The target is a bacterial SCP orthologue domain-containing protein from Actinomycetes.

Target sequence: MARRRISPEDGRAALAAAGPDAPRTTTATAVRYTLEELAERVPGNSVEVRVPPFGVTQCVPGPRHTRGTPPNVVETDAATWLELVTGRSTWAEATAAGKVSASGLRADLTEWLPLFPGS

Starting antibody Fv, with VH and VL each numbered sequentially: VH: QVQLVQSGAEVKKPGASVKVSCKASGYTFTDDQINWMRQAPGQGLEWMGWIAPANGLTTYADKFQGRVTFTLDTSISTAYMELSRLRSDDTAVYYCAREPFETFSRWFDYWGQGTLVTVSS VL: DVVMTQSPLSLPVTLGQPASISCRSSQSLVASNGNTYLHWYLQKPGQSPQLLIYLASKRASGVPDRFSGSGSGTDFTLKISRVEAEDVGVYYCMQSLTTSYTFGQGTKLEIK

Predicted starting complex, target first:
Amino acid sequence: MARRRISPEDGRAALAAAGPDAPRTTTATAVRYTLEELAERVPGNSVEVRVPPFGVTQCVPGPRHTRGTPPNVVETDAATWLELVTGRSTWAEATAAGKVSASGLRADLTEWLPLFPGS
Amino acid sequence: QVQLVQSGAEVKKPGASVKVSCKASGYTFTDDQINWMRQAPGQGLEWMGWIAPANGLTTYADKFQGRVTFTLDTSISTAYMELSRLRSDDTAVYYCAREPFETFSRWFDYWGQGTLVTVSS
Amino acid sequence: DVVMTQSPLSLPVTLGQPASISCRSSQSLVASNGNTYLHWYLQKPGQSPQLLIYLASKRASGVPDRFSGSGSGTDFTLKISRVEAEDVGVYYCMQSLTTSYTFGQGTKLEIK
């Protein structure tokens, strides 16, 4: 709660209004809100999730590093991220299409997506 | 014009702390990340970590975890690096650099001029 | 951490001749999307580093076309087709595939 910057009302409104023709500010709010939600539902520091240019967060319990194990990074663009969090695309589909940059053994968010199905 | 302007050289005693500033101009400060590097005399570059000005998220290299802190003052577009419990082998030039936060970009396109920190008895 | 190994560490070259610098990583730098997170920087004497090549092969703005980068996976090469006096300095490769970025040791290019 203290780390949230976007109210659920504003975040859900932005998510509902997001799309290819949405204003940059609407897309930014939707991305940031959904990243905040992911970090709240799945707290931890073991996976870095990047959605340029709008936001970055850390999530998922577990060690950040272990000796000899690379850190986990997930990166998508905003359109792909919003499709994943709403369930309009799956992790498998986005990865097969080359829309996700993933590195590290635990860089897979399938278990926690979508965040807002049917949105 | 993107510019990163750092604070001036510092001389410190072992055990002290140093805080280096990096003032950004020519772009929207909260759009991109700031990385910190250092370079000991005659040595190569060493990555220290980054801070995301949009939300204050930090990542520190393991070697510096517990001794380095990155902070921001977004009202003046300035990033800070503070290194505590200084040792003589912390003598180096410290650099800030901008990492554009664009899809699949992870390089440093603009660098500050460097700040020499000398740690001596 | 990903270990980046450069060779040679010292590279004396004659003006107008080609130069080649190797960088090897301890693991593949190719992400699941096919991008290769390997970059080259040049630090001229007395200056800050500057970006030269990004994503293995793309020239940064203002970088002359005599500089080219190549490679994929773990083996990378920076080439200078004809060395000029202004090319003197230390060349660094850097990986940014992981959250912990790492540099090679540097290759000092000198005119002789």

All structures and binding outcomes described here are predicted computationally rather than measured.

## VL T99E

Relative to the starting design, which serves as the first reference, VL T99E makes the predicted interaction weaker. In CDR-L3, VL T99 rests against target E48, P71 and V73. The mutant cannot be placed reliably on the target, but repulsion between the new carboxylate and target E48 is a plausible cause.

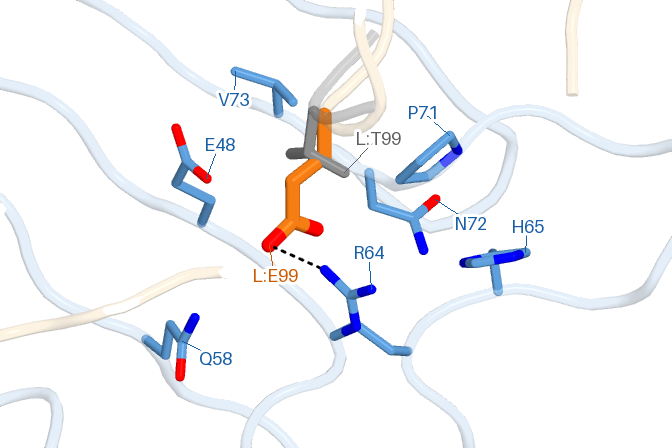
VL T99E, with the old side chain in gray, the new one in orange and target residues, including E48, P71 and V73, in blue. Dashes in these pictures mark polar contacts in a single prediction; the description keeps to bonds found in a majority of the models.

## VH A52Y and F101Q

Predicted affinity after VH A52Y and F101Q is greatly reduced. In the reference, VH F101 covers target R50, V51, P52, P53, G55 and V56, whereas VH A52 only grazes V56. No dependable binding mode emerges for the mutant. Replacing a broad aromatic contact with a polar amide is probably costly, although the bulky tyrosine may contribute.

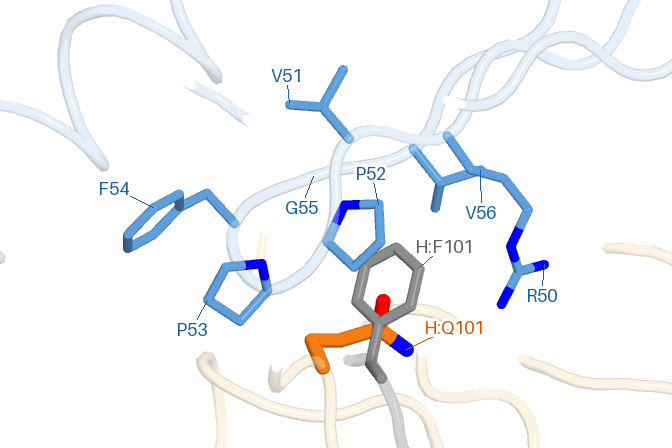
VH F101Q beside the target segment from R50 to V56.

## VH S105W with VL A31H and N33H

Binding after VH S105W, VL A31H and VL N33H is expected to fall sharply. VH S105 lightly contacts target R50 and E75, VL A31 skims target S101 and A102, and VL N33 lies against S101. Larger rings may crowd these sites, but the mutant's placement is too uncertain to confirm this.

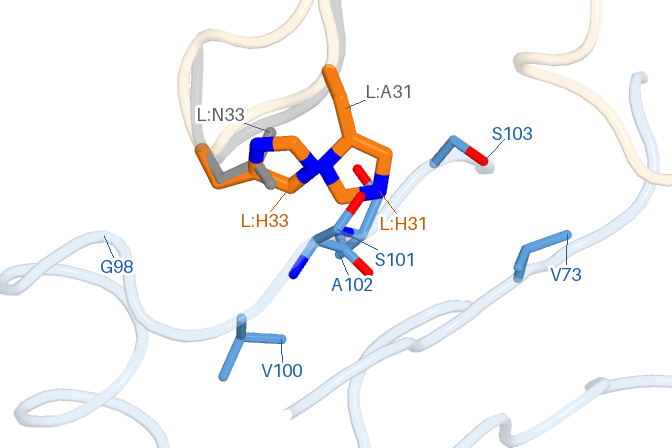
VL N33H and A31H, overlaid on the reference pose, near target V100, S101 and A102.

## VL T99S

In the VL T99S mutant, the modelled interaction is strengthened. Where threonine meets target E48, P71 and V73, serine hydrogen-bonds to target T69 and the backbone of P70, and also packs against P70. Removing the methyl group appears to let the hydroxyl engage this target loop. The mutant becomes the reference.

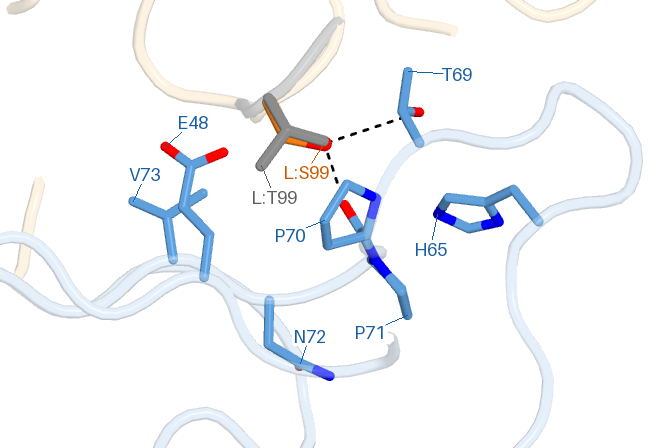
VL T99S with target E48, T69, P70 and P71.

## VH F101I and R106M

As a result of VH F101I and R106M, much predicted affinity is lost. The reference sets VH F101 against target R50 to P53 and G55, while VH R106 forms a salt bridge with target E75 despite lying near the positive R50. The mutant has no reliable pose. Any relief of repulsion seems insufficient to offset losing the ring and the salt bridge together.

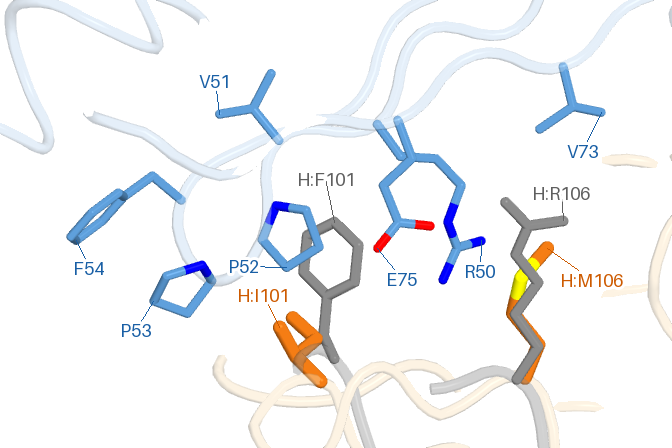
VH F101I and R106M, overlaid on the reference pose, near target R50, P52, P53 and E75.

## VH L57K with VL S99I

Compared with the reference, VH L57K with VL S99I weakens the computed interaction. VH L57 spans target V56, T57 and Q58, of which lysine retains only V56. Isoleucine contacts target E48 and P71 but lacks the hydroxyl that bonds to T69 and P70. The backbone hydrogen bond from VL L97 to target S103 also disappears. Either substitution could account for the decline.

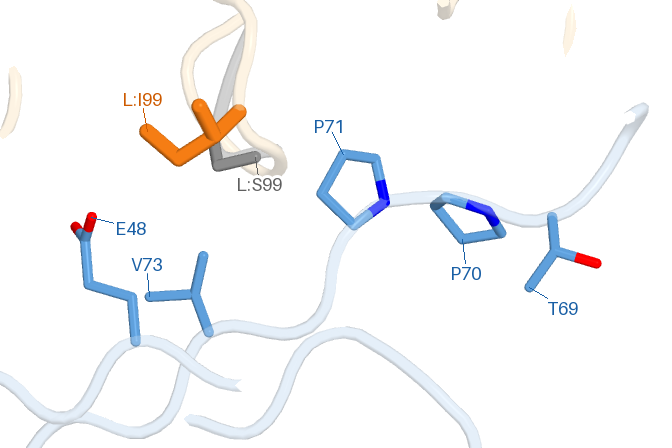
VL S99I among target E48, T69, P70 and P71.

## VH Q33R and L57A

Modelled affinity after VH Q33R and L57A is reduced. VH Q33 only brushes target V56, whereas arginine brings a positive charge close to target R50, and the salt bridge from VH E99 to R50 is lost. Alanine gives up most of the leucine's contact with the target strand from V56 to Q58. Repulsion and poorer packing probably outweigh the contacts gained elsewhere.

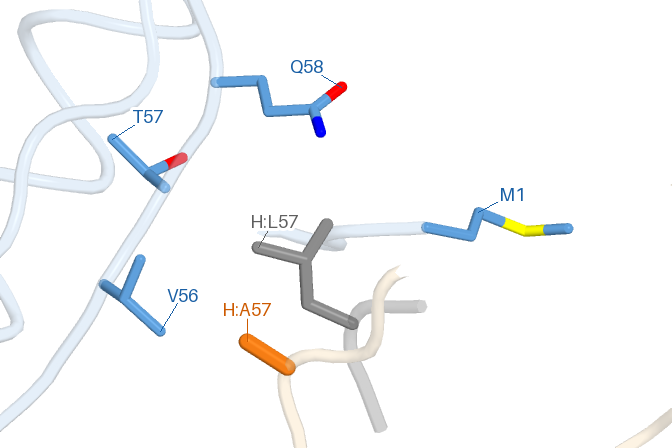
VH L57A opposite target V56, T57 and Q58.

## VH A52L

Predicted binding after VH A52L is essentially unchanged. Leucine, like alanine, makes only marginal contact with target V56. VH Q33 gains a hydrogen bond to target R50 while VH L57 loses its packing against target Q58, shifts that may offset each other. The substitution is not retained here.

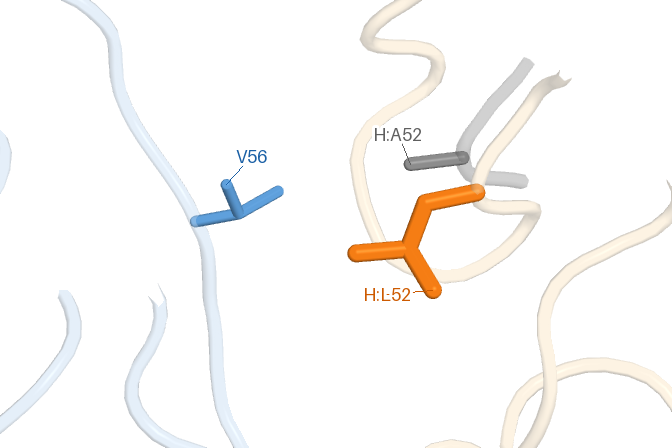
VH A52L next to target V56.

## VH F104V and R106D

In the mutant carrying VH F104V and R106D, the predicted interaction is severely weakened. VH F104 normally lies against target E75 and S101 and bonds to E75 through its backbone. Valine offers less surface, and aspartate replaces the salt-bridge partner of E75 with a like charge. Both explanations are inferences, since the mutant complex is poorly defined.

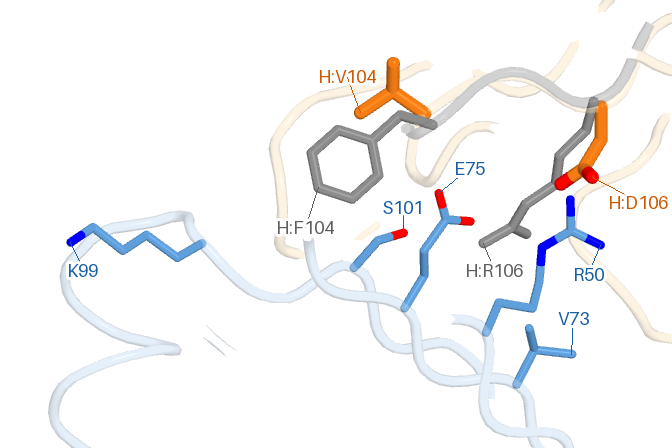
VH R106D and F104V, overlaid on the reference pose, near target R50, E75 and S101.

## VH L57F and T103P

As a result of VH L57F and T103P, predicted affinity is gained. Both positions keep their partners, phenylalanine meeting target V56, T57 and Q58, and proline meeting target D77. In addition, VH D62 bonds to the backbone of target T69, and VH F104 reaches target T76. The aromatic ring may cover the strand better, and proline may stiffen CDR-H3, but their effects cannot be separated. Both join VL S99 in the reference.

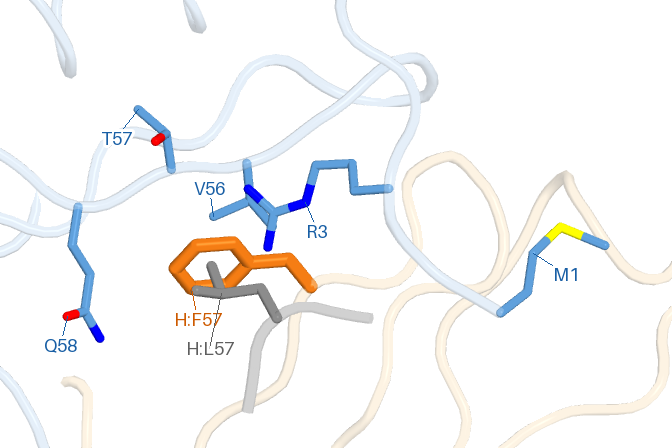
VH L57F alongside target V56, T57 and Q58.

## VH F104Y and R106K

Relative to this reference, VH F104Y and R106K make the modelled interaction much weaker. Tyrosine preserves the contacts with target E75 and S101, trading packing against T76 for a hydrogen bond to the K99 backbone. Lysine scarcely reaches target E75 and reproduces neither the arginine's salt bridge there nor its hydrogen bond to S101. This suggests that the reach and geometry of arginine matter beyond its charge, although the tyrosine may share responsibility.

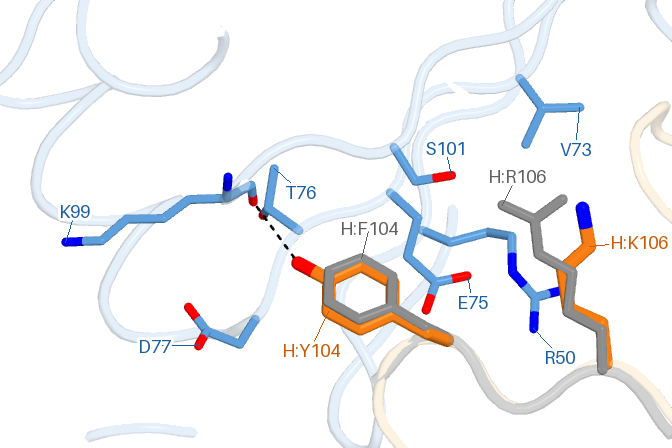
VH F104Y and R106K with target R50, E75, T76, K99 and S101.

## VH D31W and P103Y with VL Y37Q

Computed affinity after VH D31W, VH P103Y and VL Y37Q is greatly reduced. Tryptophan lies against target R24 but cannot form the aspartate's salt bridge. VH Y103 loses the proline's contact with target D77, VL Q37 loses the hydrogen bond to target S101, and neither finds another stable partner. VH contacts with target T69 also vanish, so the penalty may be cumulative.

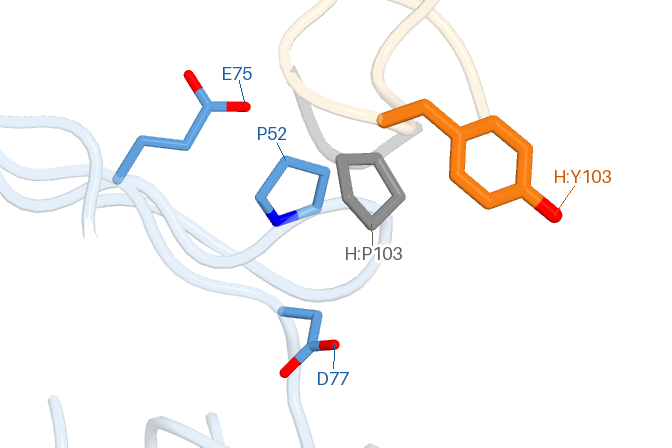
VH P103Y near target P52, E75 and D77.

## VH N55E and W107Y

Binding after VH N55E and W107Y is predicted to improve. Glutamate stays against target G55 but lacks the asparagine's hydrogen bond to the V56 backbone, and neither residue at VH 107 contacts the target consistently. VH P103 now meets target P52 and VL N33 meets target V100, while VH R106 loses its bond to target S101. These contacts do not clearly explain the gain. Both substitutions are carried forward.

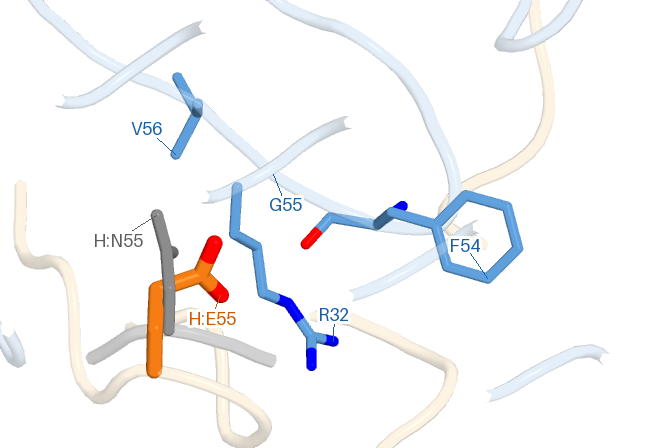
VH N55E beside target R32, F54, G55 and V56.

## VH F57P and P103W

With VH F57P and P103W, the modelled interaction is substantially weakened. Proline at VH 57 contacts target G55 and V56 but leaves T57 and Q58, while tryptophan at VH 103 fails to hold target P52 and D77. The neighbouring VH F104 loses its backbone hydrogen bond to target E75, which suggests a disturbed CDR-H3 conformation.

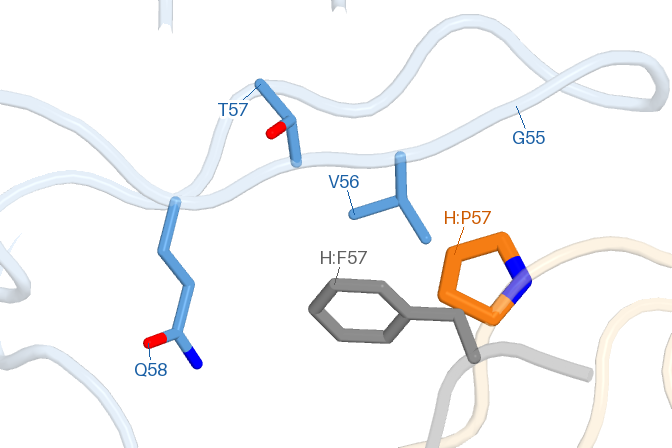
VH F57P and the target strand from G55 to Q58.

## VH P103N and S105T with VL A31H

As a result of VH P103N, VH S105T and VL A31H, predicted affinity drops steeply. In the reference, VH P103 rests on target P52 and D77, VH S105 grazes target E75, and VL A31 just reaches target S101 and A102. The mutant yields no trustworthy arrangement, leaving greater loop flexibility and crowding as possible causes.

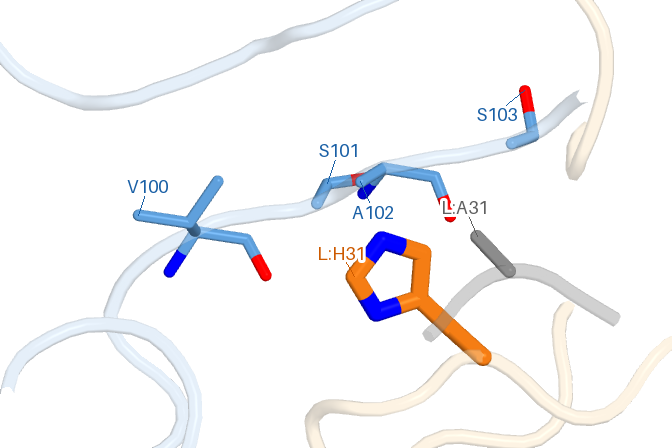
VL A31H facing target V100, S101, A102 and S103.

## VH Q33L and A52L with VL S96A

Relative to the reference, VH Q33L, VH A52L and VL S96A make the predicted interaction stronger. VH L52 packs against target G55, where alanine has no stable contact, and VH E55 gains contact with target R32. VH 33 remains at the margin of target R50, and VL 96 has no steady partner before or after. Because VH A52L alone is neutral in an earlier background, any benefit from it probably depends on other substitutions. All three are retained.

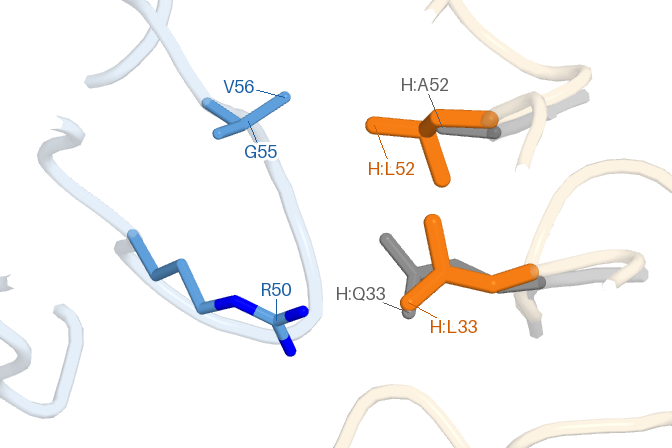
VH A52L and Q33L with target R50, G55 and V56.

## The resulting design and the target's preferences

This last mutant is the best design overall, with predicted binding far stronger than at the start and a confidently modelled interface. It carries VH Q33L, A52L, N55E, L57F, T103P and W107Y, together with VL S96A and T99S.

Final sequence: VH: QVQLVQSGAEVKKPGASVKVSCKASGYTFTDDLINWMRQAPGQGLEWMGWILPAEGFTTYADKFQGRVTFTLDTSISTAYMELSRLRSDDTAVYYCAREPFEPFSRYFDYWGQGTLVTVSS VL: DVVMTQSPLSLPVTLGQPASISCRSSQSLVASNGNTYLHWYLQKPGQSPQLLIYLASKRASGVPDRFSGSGSGTDFTLKISRVEAEDVGVYYCMQALTSSYTFGQGTKLEIK

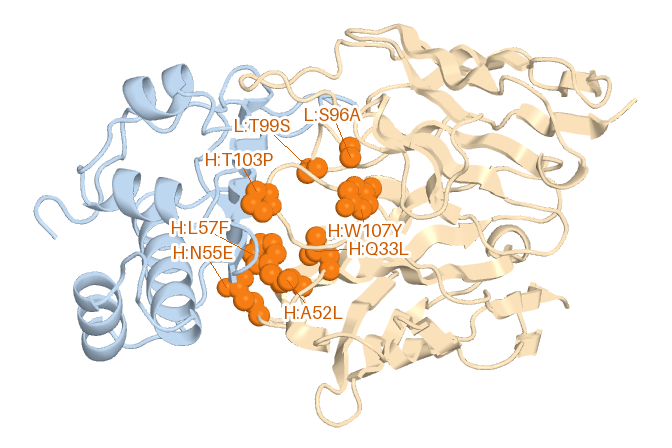
The final complex, with the target in pale blue, the binder in pale orange and side chains that differ from the start as orange spheres.

The predictions favor an interface centred on CDR-H3. Aromatic VH F101 covers target R50, P52, P53 and G55, compact VH P103 meets target P52 and D77, and VH F104 lies over target E75, T76 and S101. Complementary charges accompany this packing, with VH R106 paired to target E75, VH E99 to target R50 and, from CDR-H1, VH D31 to target R24.

Along the target strand from G55 to Q58, the favored designs present hydrophobic side chains, namely VH W50, L52 and F57, with VH E55 nearby. On the light chain, they keep VL S32, N33, Y37 and the L97 backbone as polar partners for the target stretch from V100 to S103, and VL Y101 for target R50. Serine at VL 99 is the only improvement isolated by a single substitution.

The predictions disfavor glutamate at VL 99. With the caution that the remaining evidence comes from combined substitutions, they also argue against replacing VH F101, F104 or R106, even conservatively, and against adding positive charge at VH 33 near target R50. Small or charged residues at VH 57, and large aromatic side chains at VH 103, VH 105 or VL 31, likewise appear only in mutants with weaker predicted binding.